# A nanobody against a Nitrospirales SET domain protein

The nanobody covered a patch of strands and loops on a SET domain-containing protein from Nitrospirales, a surface that mixed nonpolar and charged side chains.

Target sequence: MEVKPSAIEGRGLFTKVTLRPRQKIGEYEGERITQREGRRRAKSQKWIAIVEVNNGKAIDGAEETTGFRFINHSCTPNTFMRIIGERAEFYALHPIKSGTELTLDYGDSHHNGELPCTCQTPNCRRFI

Starting nanobody: EVQLVESGGGLVQAGGSLRLSCVASGITISNRYMAWYRQPPGNERDWVATITRGPTYYADSVKGRFTVSRDNAKNTLYLQMNSLEPEDTATYYCWDVHADIWGQGTLVTVSS

Co-folded model of the target and the binder:
Amino acid sequence: MEVKPSAIEGRGLFTKVTLRPRQKIGEYEGERITQREGRRRAKSQKWIAIVEVNNGKAIDGAEETTGFRFINHSCTPNTFMRIIGERAEFYALHPIKSGTELTLDYGDSHHNGELPCTCQTPNCRRFI
Amino acid sequence: EVQLVESGGGLVQAGGSLRLSCVASGITISNRYMAWYRQPPGNERDWVATITRGPTYYADSVKGRFTVSRDNAKNTLYLQMNSLEPEDTATYYCWDVHADIWGQGTLVTVSS
Repeated sequence: MEVKPSAIEGRGLFTKVTLRPRQKIGEYEGERITQREGRRRAKSQKWIAIVEVNNGKAIDGAEETTGFRFINHSCTPNTFMRIIGERAEFYALHPIKSGTELTLDYGDSHHNGELPCTCQTPNCRRFI
Repeated sequence: EVQLVESGGGLVQAGGSLRLSCVASGITISNRYMAWYRQPPGNERDWVATITRGPTYYADSVKGRFTVSRDNAKNTLYLQMNSLEPEDTATYYCWDVHADIWGQGTLVTVSS
């Protein structure tokens, strides 16, 4: 995995290896907090680094070093995230060639659709 | 309880067509990420296709021959298989990506 400038937005996360469908890529790391605290912090963040997990918990990735907080949104993503208990895991949706930027469909973001989408894909929803 | 049930498999000659169905219960499949996988006899499960909220992705071996669709009113995922080849012989499974739930499978046999 490598963090580099992105054509989508700011920096992005790139794979250094070829990934197979359903291959586990990694996990979202960070401070373990409550969902309530996470929602409080998210109100002050321009770039939300908080992932909600099960059991009323969340992960604040503001200080993480694995690079997953840099995964950019795409309406045509190549990864998906699964919440398994209090963990957030990333997987490949389909084959991904080495050097490709990893992207995720953020779904319902903390922005309530108020931020412009910059994924530059044909099926873009325009806001996230 | 979430359940996926595949049907529509059978014996077909090479060059023929089949449509597989995957009926879901316990979840609504609209906008869910769903996939088709297949397991040839004596082999591991192979990825066939994944449908997302936007595009559908296909394995190179089935592009142009297979098409995934869904009918939200019937809560059913489809796999249309055309120009079938003996190498397409497998048990076909539907899979809910986020729930990690598999169906029981439906057998497709393509004879030469």

With residues numbered sequentially along each chain, not by an antibody scheme, the target presented Phe80, Arg82 and Tyr91 on strands, and Arg22, Pro77, Leu93, His94 and Asp105 in loops. The nanobody used its framework and all three binding loops, CDR1 to CDR3. All structures and binding effects here were computed, and none was tested experimentally.

## CDR3 and CDR2 across the patch

Round 1 modified the binder with tyrosine in place of His98, and predicted affinity held steady. Both rings lay against target Phe80. Histidine's hydrogen bond to the target's Met81 backbone disappeared, while binder Val97 gained contact with target Leu93, perhaps compensating. The starting design remained the current lead.

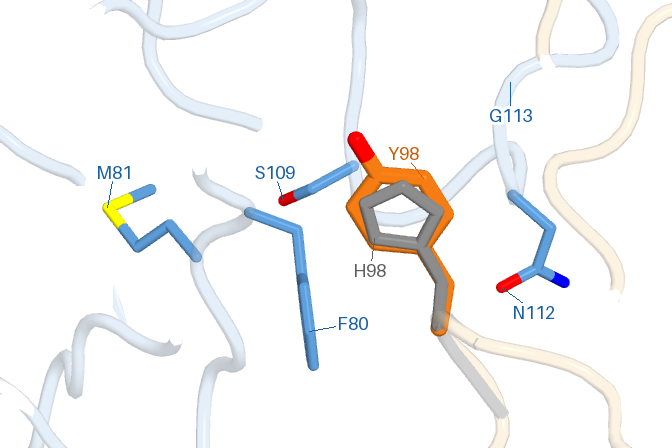
Tyrosine in place of His98 near target Phe80 and Met81, with the old side chain overlaid in gray, the new one orange and target residues blue. Here and below, any dashes link polar atoms that lie close in one sampled model; the text goes by what most predictions agree on, which may be fewer bonds.

In round 2, serine in place of Tyr57 produced tighter predicted binding. Tyrosine had hydrogen-bonded to the target's Pro77 backbone and rested on His94, which serine only grazed. Other polar links also went, but binder Tyr33, Tyr37 and Val97 gained contact with target Phe80, Pro21 and Leu93, respectively. The nanobody may have settled more snugly onto the nonpolar surface. This variant became the current lead.

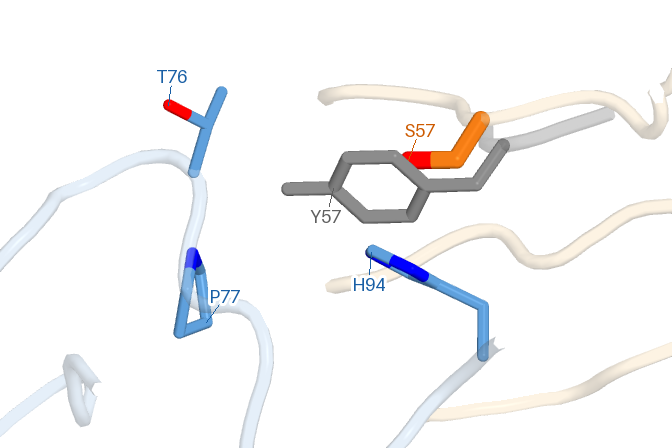
Serine in place of Tyr57, near target Pro77 and His94.

With isoleucine in place of Val97, round 3 came out far behind the current lead in predicted affinity. The residue kept its contact with target Phe80 and its backbone hydrogen bond to target Arg82, but lost Leu93. A longer side chain branching next to the backbone may have fitted poorly.

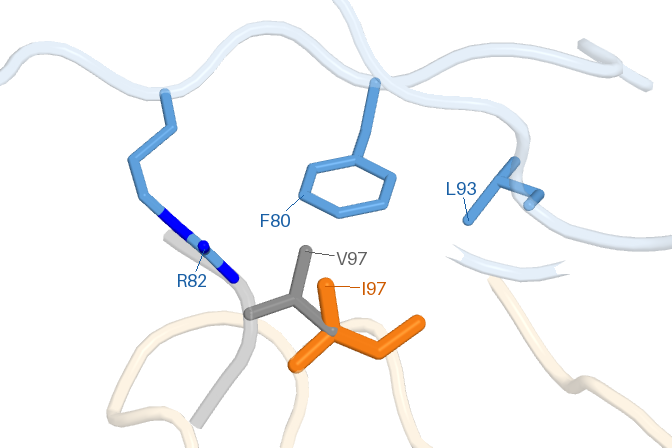
Isoleucine in place of Val97, near target Phe80, Arg82 and Leu93.

Round 4, phenylalanine in place of Val97, retained the predicted affinity. The ring reached target Arg22 as well as Phe80 and Leu93. The backbone hydrogen bond to target Arg82 was lost, although binder Asp100 gained a salt bridge there. The mutation was not kept.

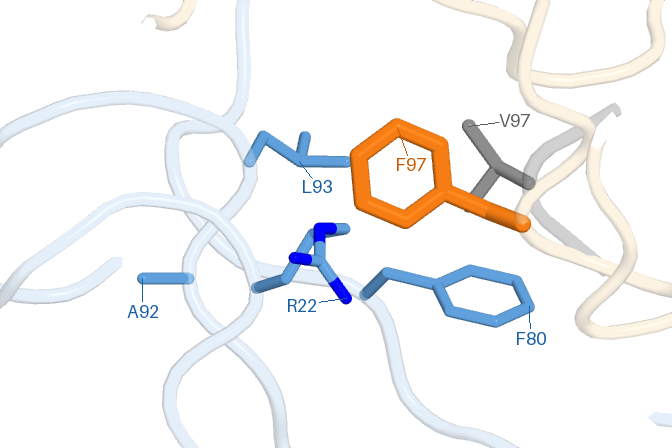
Phenylalanine in place of Val97, near target Arg22, Phe80 and Leu93.

Arginine in place of Thr50, in round 5, was predicted to be strongly unfavorable. Threonine had lightly touched target Leu93, whereas the variant could not be placed reliably on the target. A long, charged side chain probably lacked room beside that leucine.

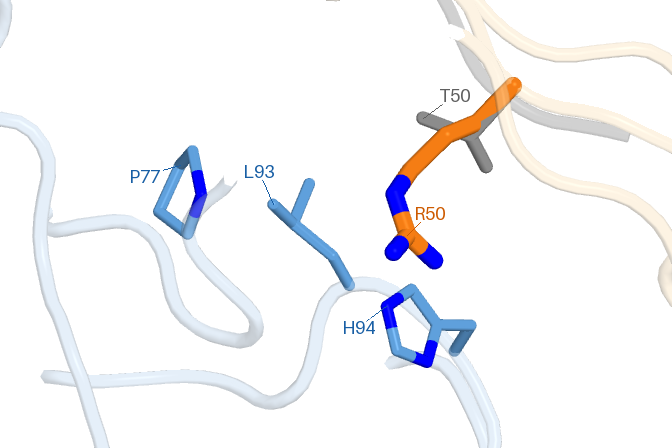
Arginine in place of Thr50, overlaid on the earlier pose near target Leu93 and His94.

When round 6 introduced asparagine in place of Arg53, modeled binding weakened. Arginine had formed salt bridges with target Asp105 and Asp108 and leaned on Gly107; the short, neutral amide scarcely reached Asp105. This acidic loop appeared to prefer a positive partner, and Arg53 stayed.

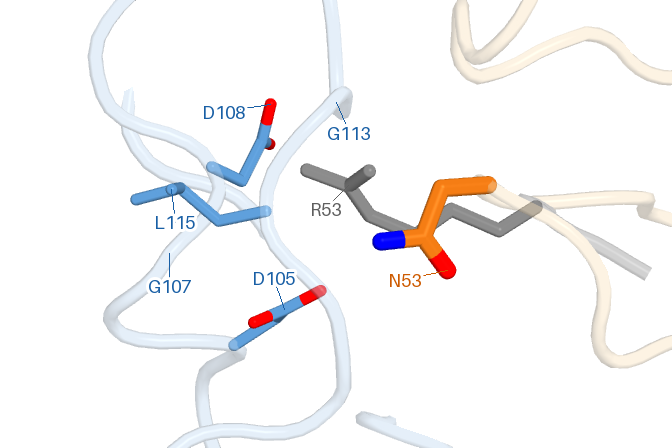
Asparagine in place of Arg53, near target Asp105, Gly107 and Asp108.

Round 7 altered the binder with glutamate in place of Trp95, and computed affinity stayed level. Ring packing against target Arg22 and Phe80 gave way to a salt bridge with Arg22. Elsewhere, polar links shifted and some packing on target Pro77 and Leu93 was lost. Gains and losses seemingly canceled, and Trp95 stayed.

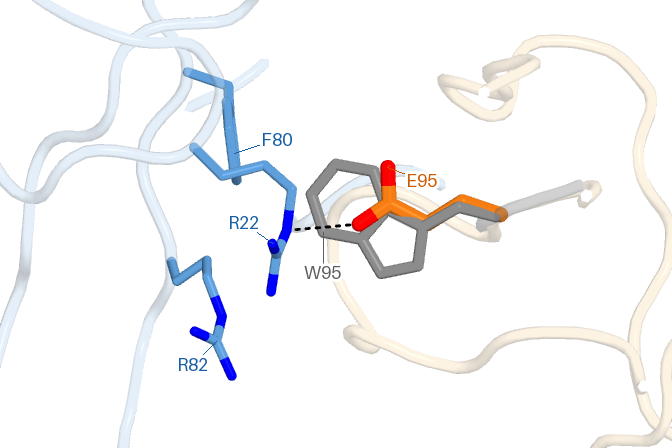
Glutamate in place of Trp95, near target Arg22 and Phe80.

What glycine in place of Ser57 produced in round 8 was weaker predicted binding. Serine's faint touch on target His94 vanished, which hardly explained the decline. Glycine may have loosened the binder's backbone, and serine was retained.

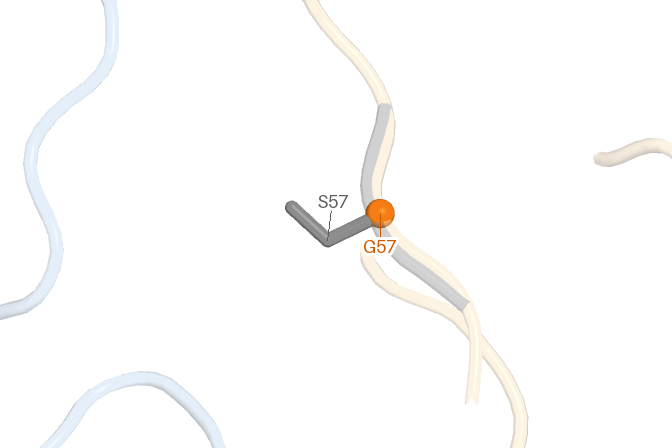
Glycine in place of Ser57, with the old binder overlaid on the new pose.

## CDR1 and CDR2 around target Pro77

In round 9, the predicted affinity with arginine in place of Tyr33 fell far behind the current lead. Tyrosine had lain against target Pro77, Phe80, Leu93 and Asp108, hydrogen-bonding to the last. The variant had no dependable bound arrangement, suggesting that a flexible, charged chain could not replace the ring.

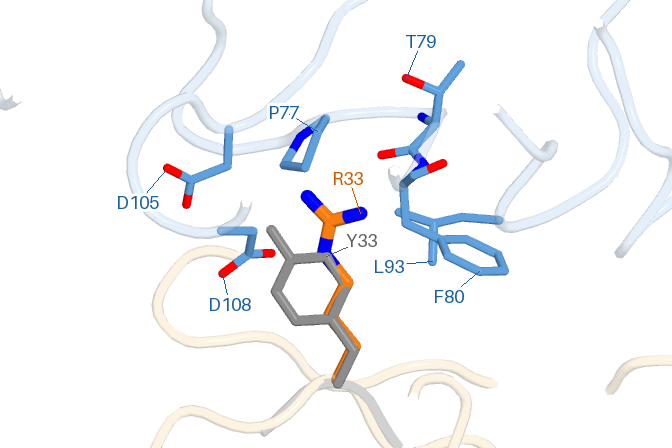
Arginine in place of Tyr33, overlaid on the earlier pose near target Pro77, Phe80 and Leu93.

Round 10, aspartate in place of Tyr33, left predicted affinity greatly diminished. Again the binder's placement was uncertain. Aspartate was probably too short and polar to cover the nonpolar cluster, and nearby target aspartates may have repelled it.

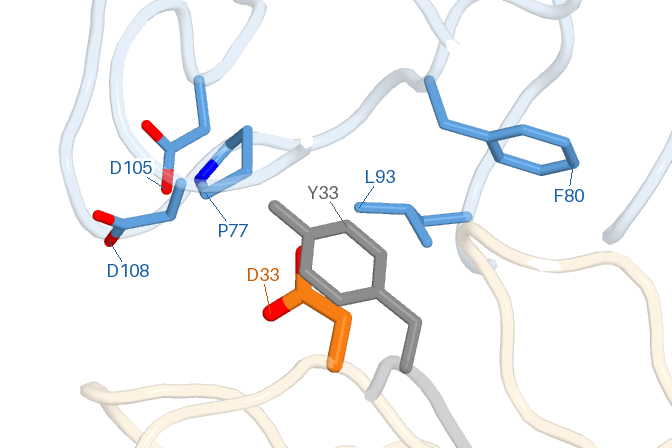
Aspartate in place of Tyr33, near target Phe80, Asp105 and Asp108.

Isoleucine in place of Thr52, in round 11, had essentially no predicted effect. It kept threonine's contact with target Pro77 and added Thr76, but this extra packing apparently counted for little. The current lead still carried only the Ser57 mutation.

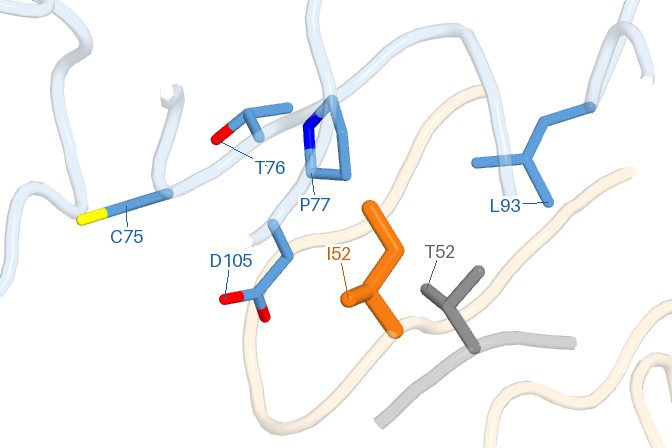
Isoleucine in place of Thr52, near target Thr76 and Pro77.

## The target's strands and neighboring Leu93

When round 12 introduced glutamine in place of Asp100, predicted binding improved. Aspartate had only skimmed target Arg82 in the current lead; glutamine hydrogen-bonded to it and packed against both Arg82 and Tyr91. Binder Thr50 also gained packing on target Leu93 and a hydrogen bond to its backbone. Reach seemed to matter more than opposite charge, and Gln100 joined the current lead.

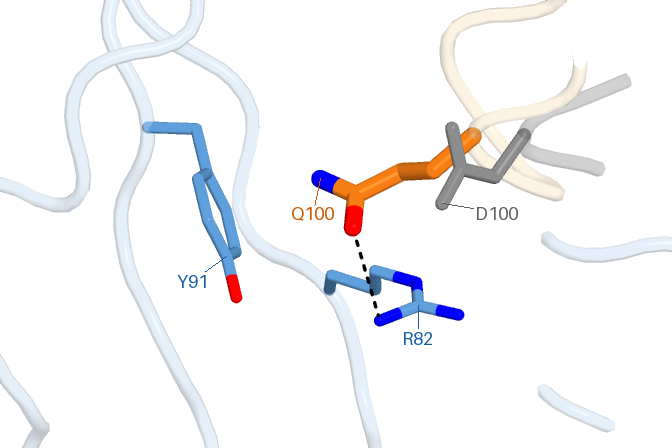
Glutamine in place of Asp100, near target Arg82 and Tyr91.

Round 13 modified the binder with histidine in place of Tyr33, and expected affinity fell sharply. The smaller ring still met target Phe80 and Leu93 but lost Pro77 and Asp108, while binder Thr50 and Gln100 each lost some packing. Aromatic character alone appeared insufficient, and tyrosine stayed.

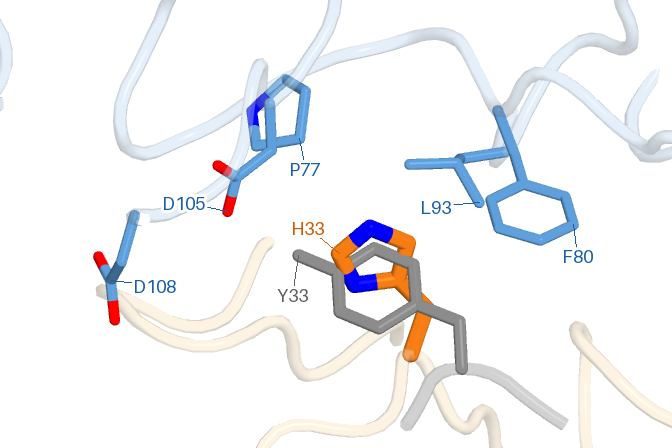
Histidine in place of Tyr33, near target Pro77, Phe80, Leu93 and Asp108.

In round 14, phenylalanine in place of Val97 produced tighter modeled binding. As in round 4, the ring added target Arg22 to its contacts with Phe80 and Leu93, but now binder Gln100 gained a hydrogen bond to target Tyr91. The two backgrounds differed only at binder position 100, so the benefit appeared to depend on glutamine. Phe97 was carried forward.

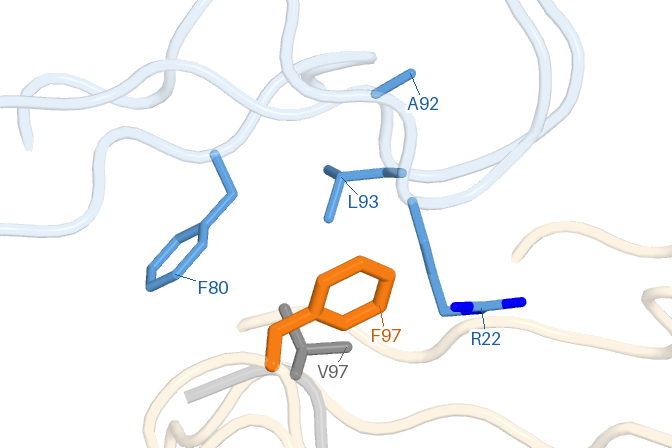
Phenylalanine in place of Val97, near target Arg22, Phe80, Ala92 and Leu93.

With lysine in place of Tyr33, round 15 trailed the current lead by a wide margin in predicted affinity. Tyrosine had covered target Pro77, Phe80 and Leu93, and no trustworthy complex emerged without it. Like arginine, lysine probably brought charge where a broad ring was needed.

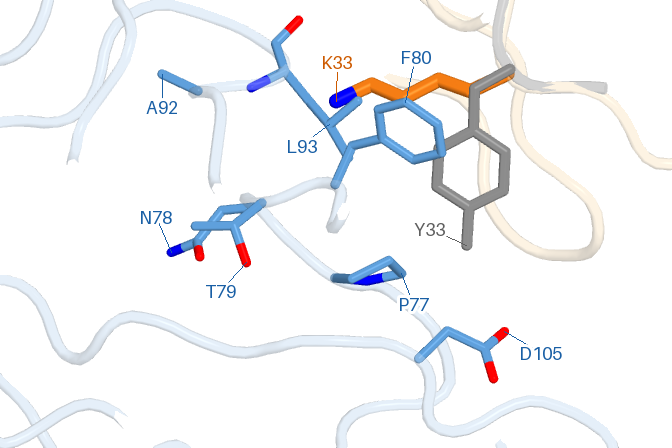
Lysine in place of Tyr33, overlaid on the earlier pose near target Pro77, Phe80 and Leu93.

## From the acidic loop to the nonpolar center

Round 16, lysine in place of Arg53, preserved predicted affinity. Arginine had formed a salt bridge with target Asp105 and rested on Gly107, though close to the like charge of target Arg125. Lysine merely brushed Asp105 and Gly107. Taken with asparagine's decline, this suggested that positive charge mattered more than a particular salt bridge. Arg53 was retained.

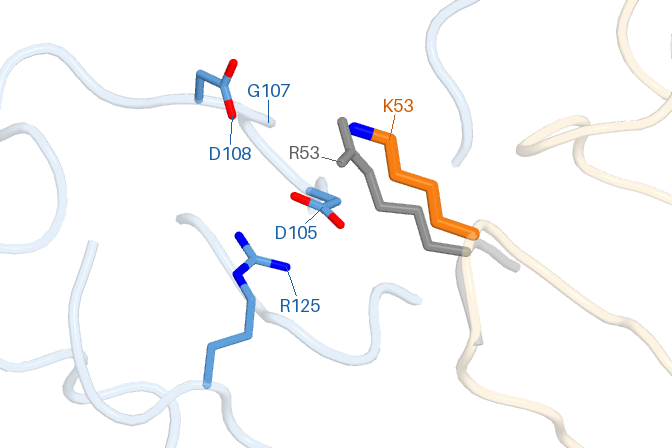
Lysine in place of Arg53, near target Asp105, Gly107 and Arg125.

Serine in place of Thr50, in round 17, was computed to be highly unfavorable. It kept the hydrogen bond to the target's Leu93 backbone but lost the packing on that residue, and binder Gln100 lost its hydrogen bond to target Tyr91. Threonine's methyl group probably filled a small space that serine left empty.

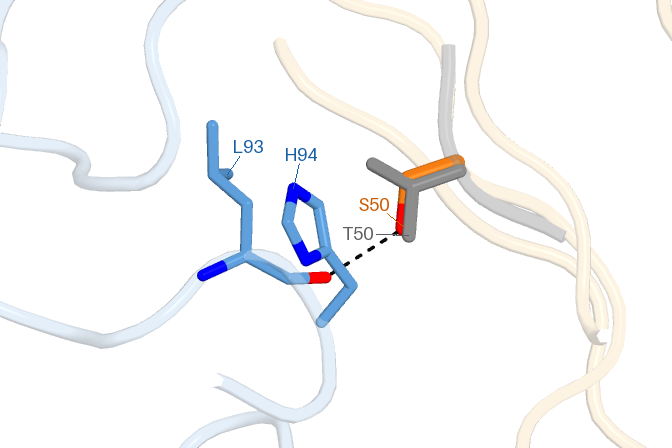
Serine in place of Thr50, near target Leu93 and His94.

When round 18 introduced lysine in place of Phe97, predicted binding weakened severely. The ring had spanned target Arg22, Phe80 and Leu93, whereas the variant found no convincing placement. A positive charge likely suited neither the nonpolar pair nor the arginine.

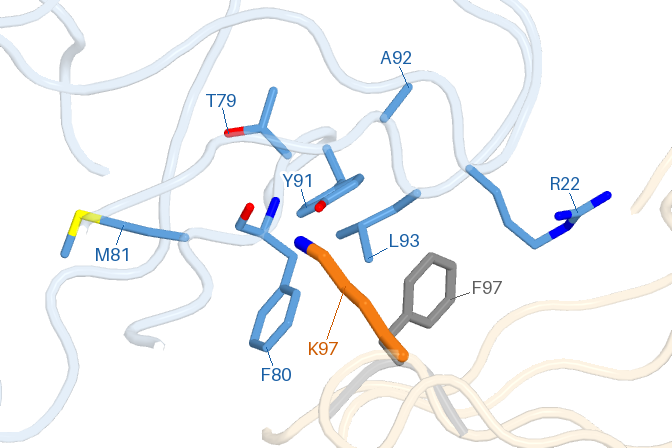
Lysine in place of Phe97, overlaid on the earlier pose near target Arg22, Phe80 and Leu93.

## The whole interface

The best design came from round 14 and combined Ser57, Phe97 and Gln100. It was predicted to bind far better than the starting nanobody.

Final sequence: EVQLVESGGGLVQAGGSLRLSCVASGITISNRYMAWYRQPPGNERDWVATITRGPTSYADSVKGRFTVSRDNAKNTLYLQMNSLEPEDTATYYCWDFHAQIWGQGTLVTVSS

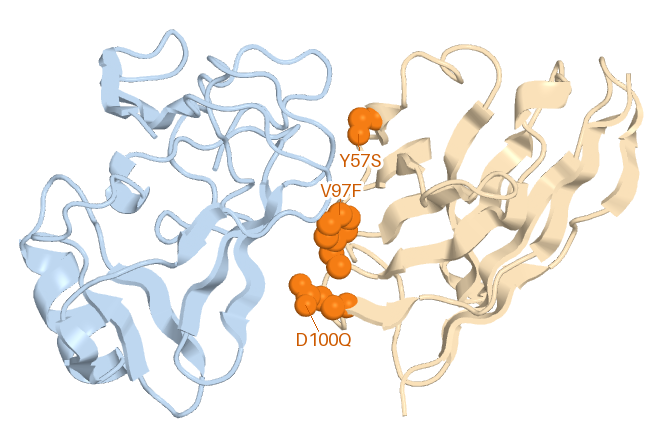
The final complex, with the target pale blue, the binder pale orange and the mutated side chains as orange spheres.

The predictions favored close coverage of target Pro77, Phe80 and Leu93. On the binder, that meant a broad tyrosine ring at 33, threonine with both its methyl and hydroxyl at 50, and phenylalanine at 97, paired with a glutamine at 100 that reached target Arg82 and Tyr91. They also favored a positive side chain at 53, facing the acidic loop, and serine over tyrosine or glycine at 57. Binder positions 52, 95 and 98 each tolerated the one alternative tried, while framework Tyr37, Trp47 and Trp102 made contacts but were never varied.

The changes to avoid, by these predictions, were charge at binder positions 33, 50 or 97, and even the mild-looking substitutions of histidine at 33, serine at 50 and isoleucine at 97, each of which gave up packing on the target's nonpolar center.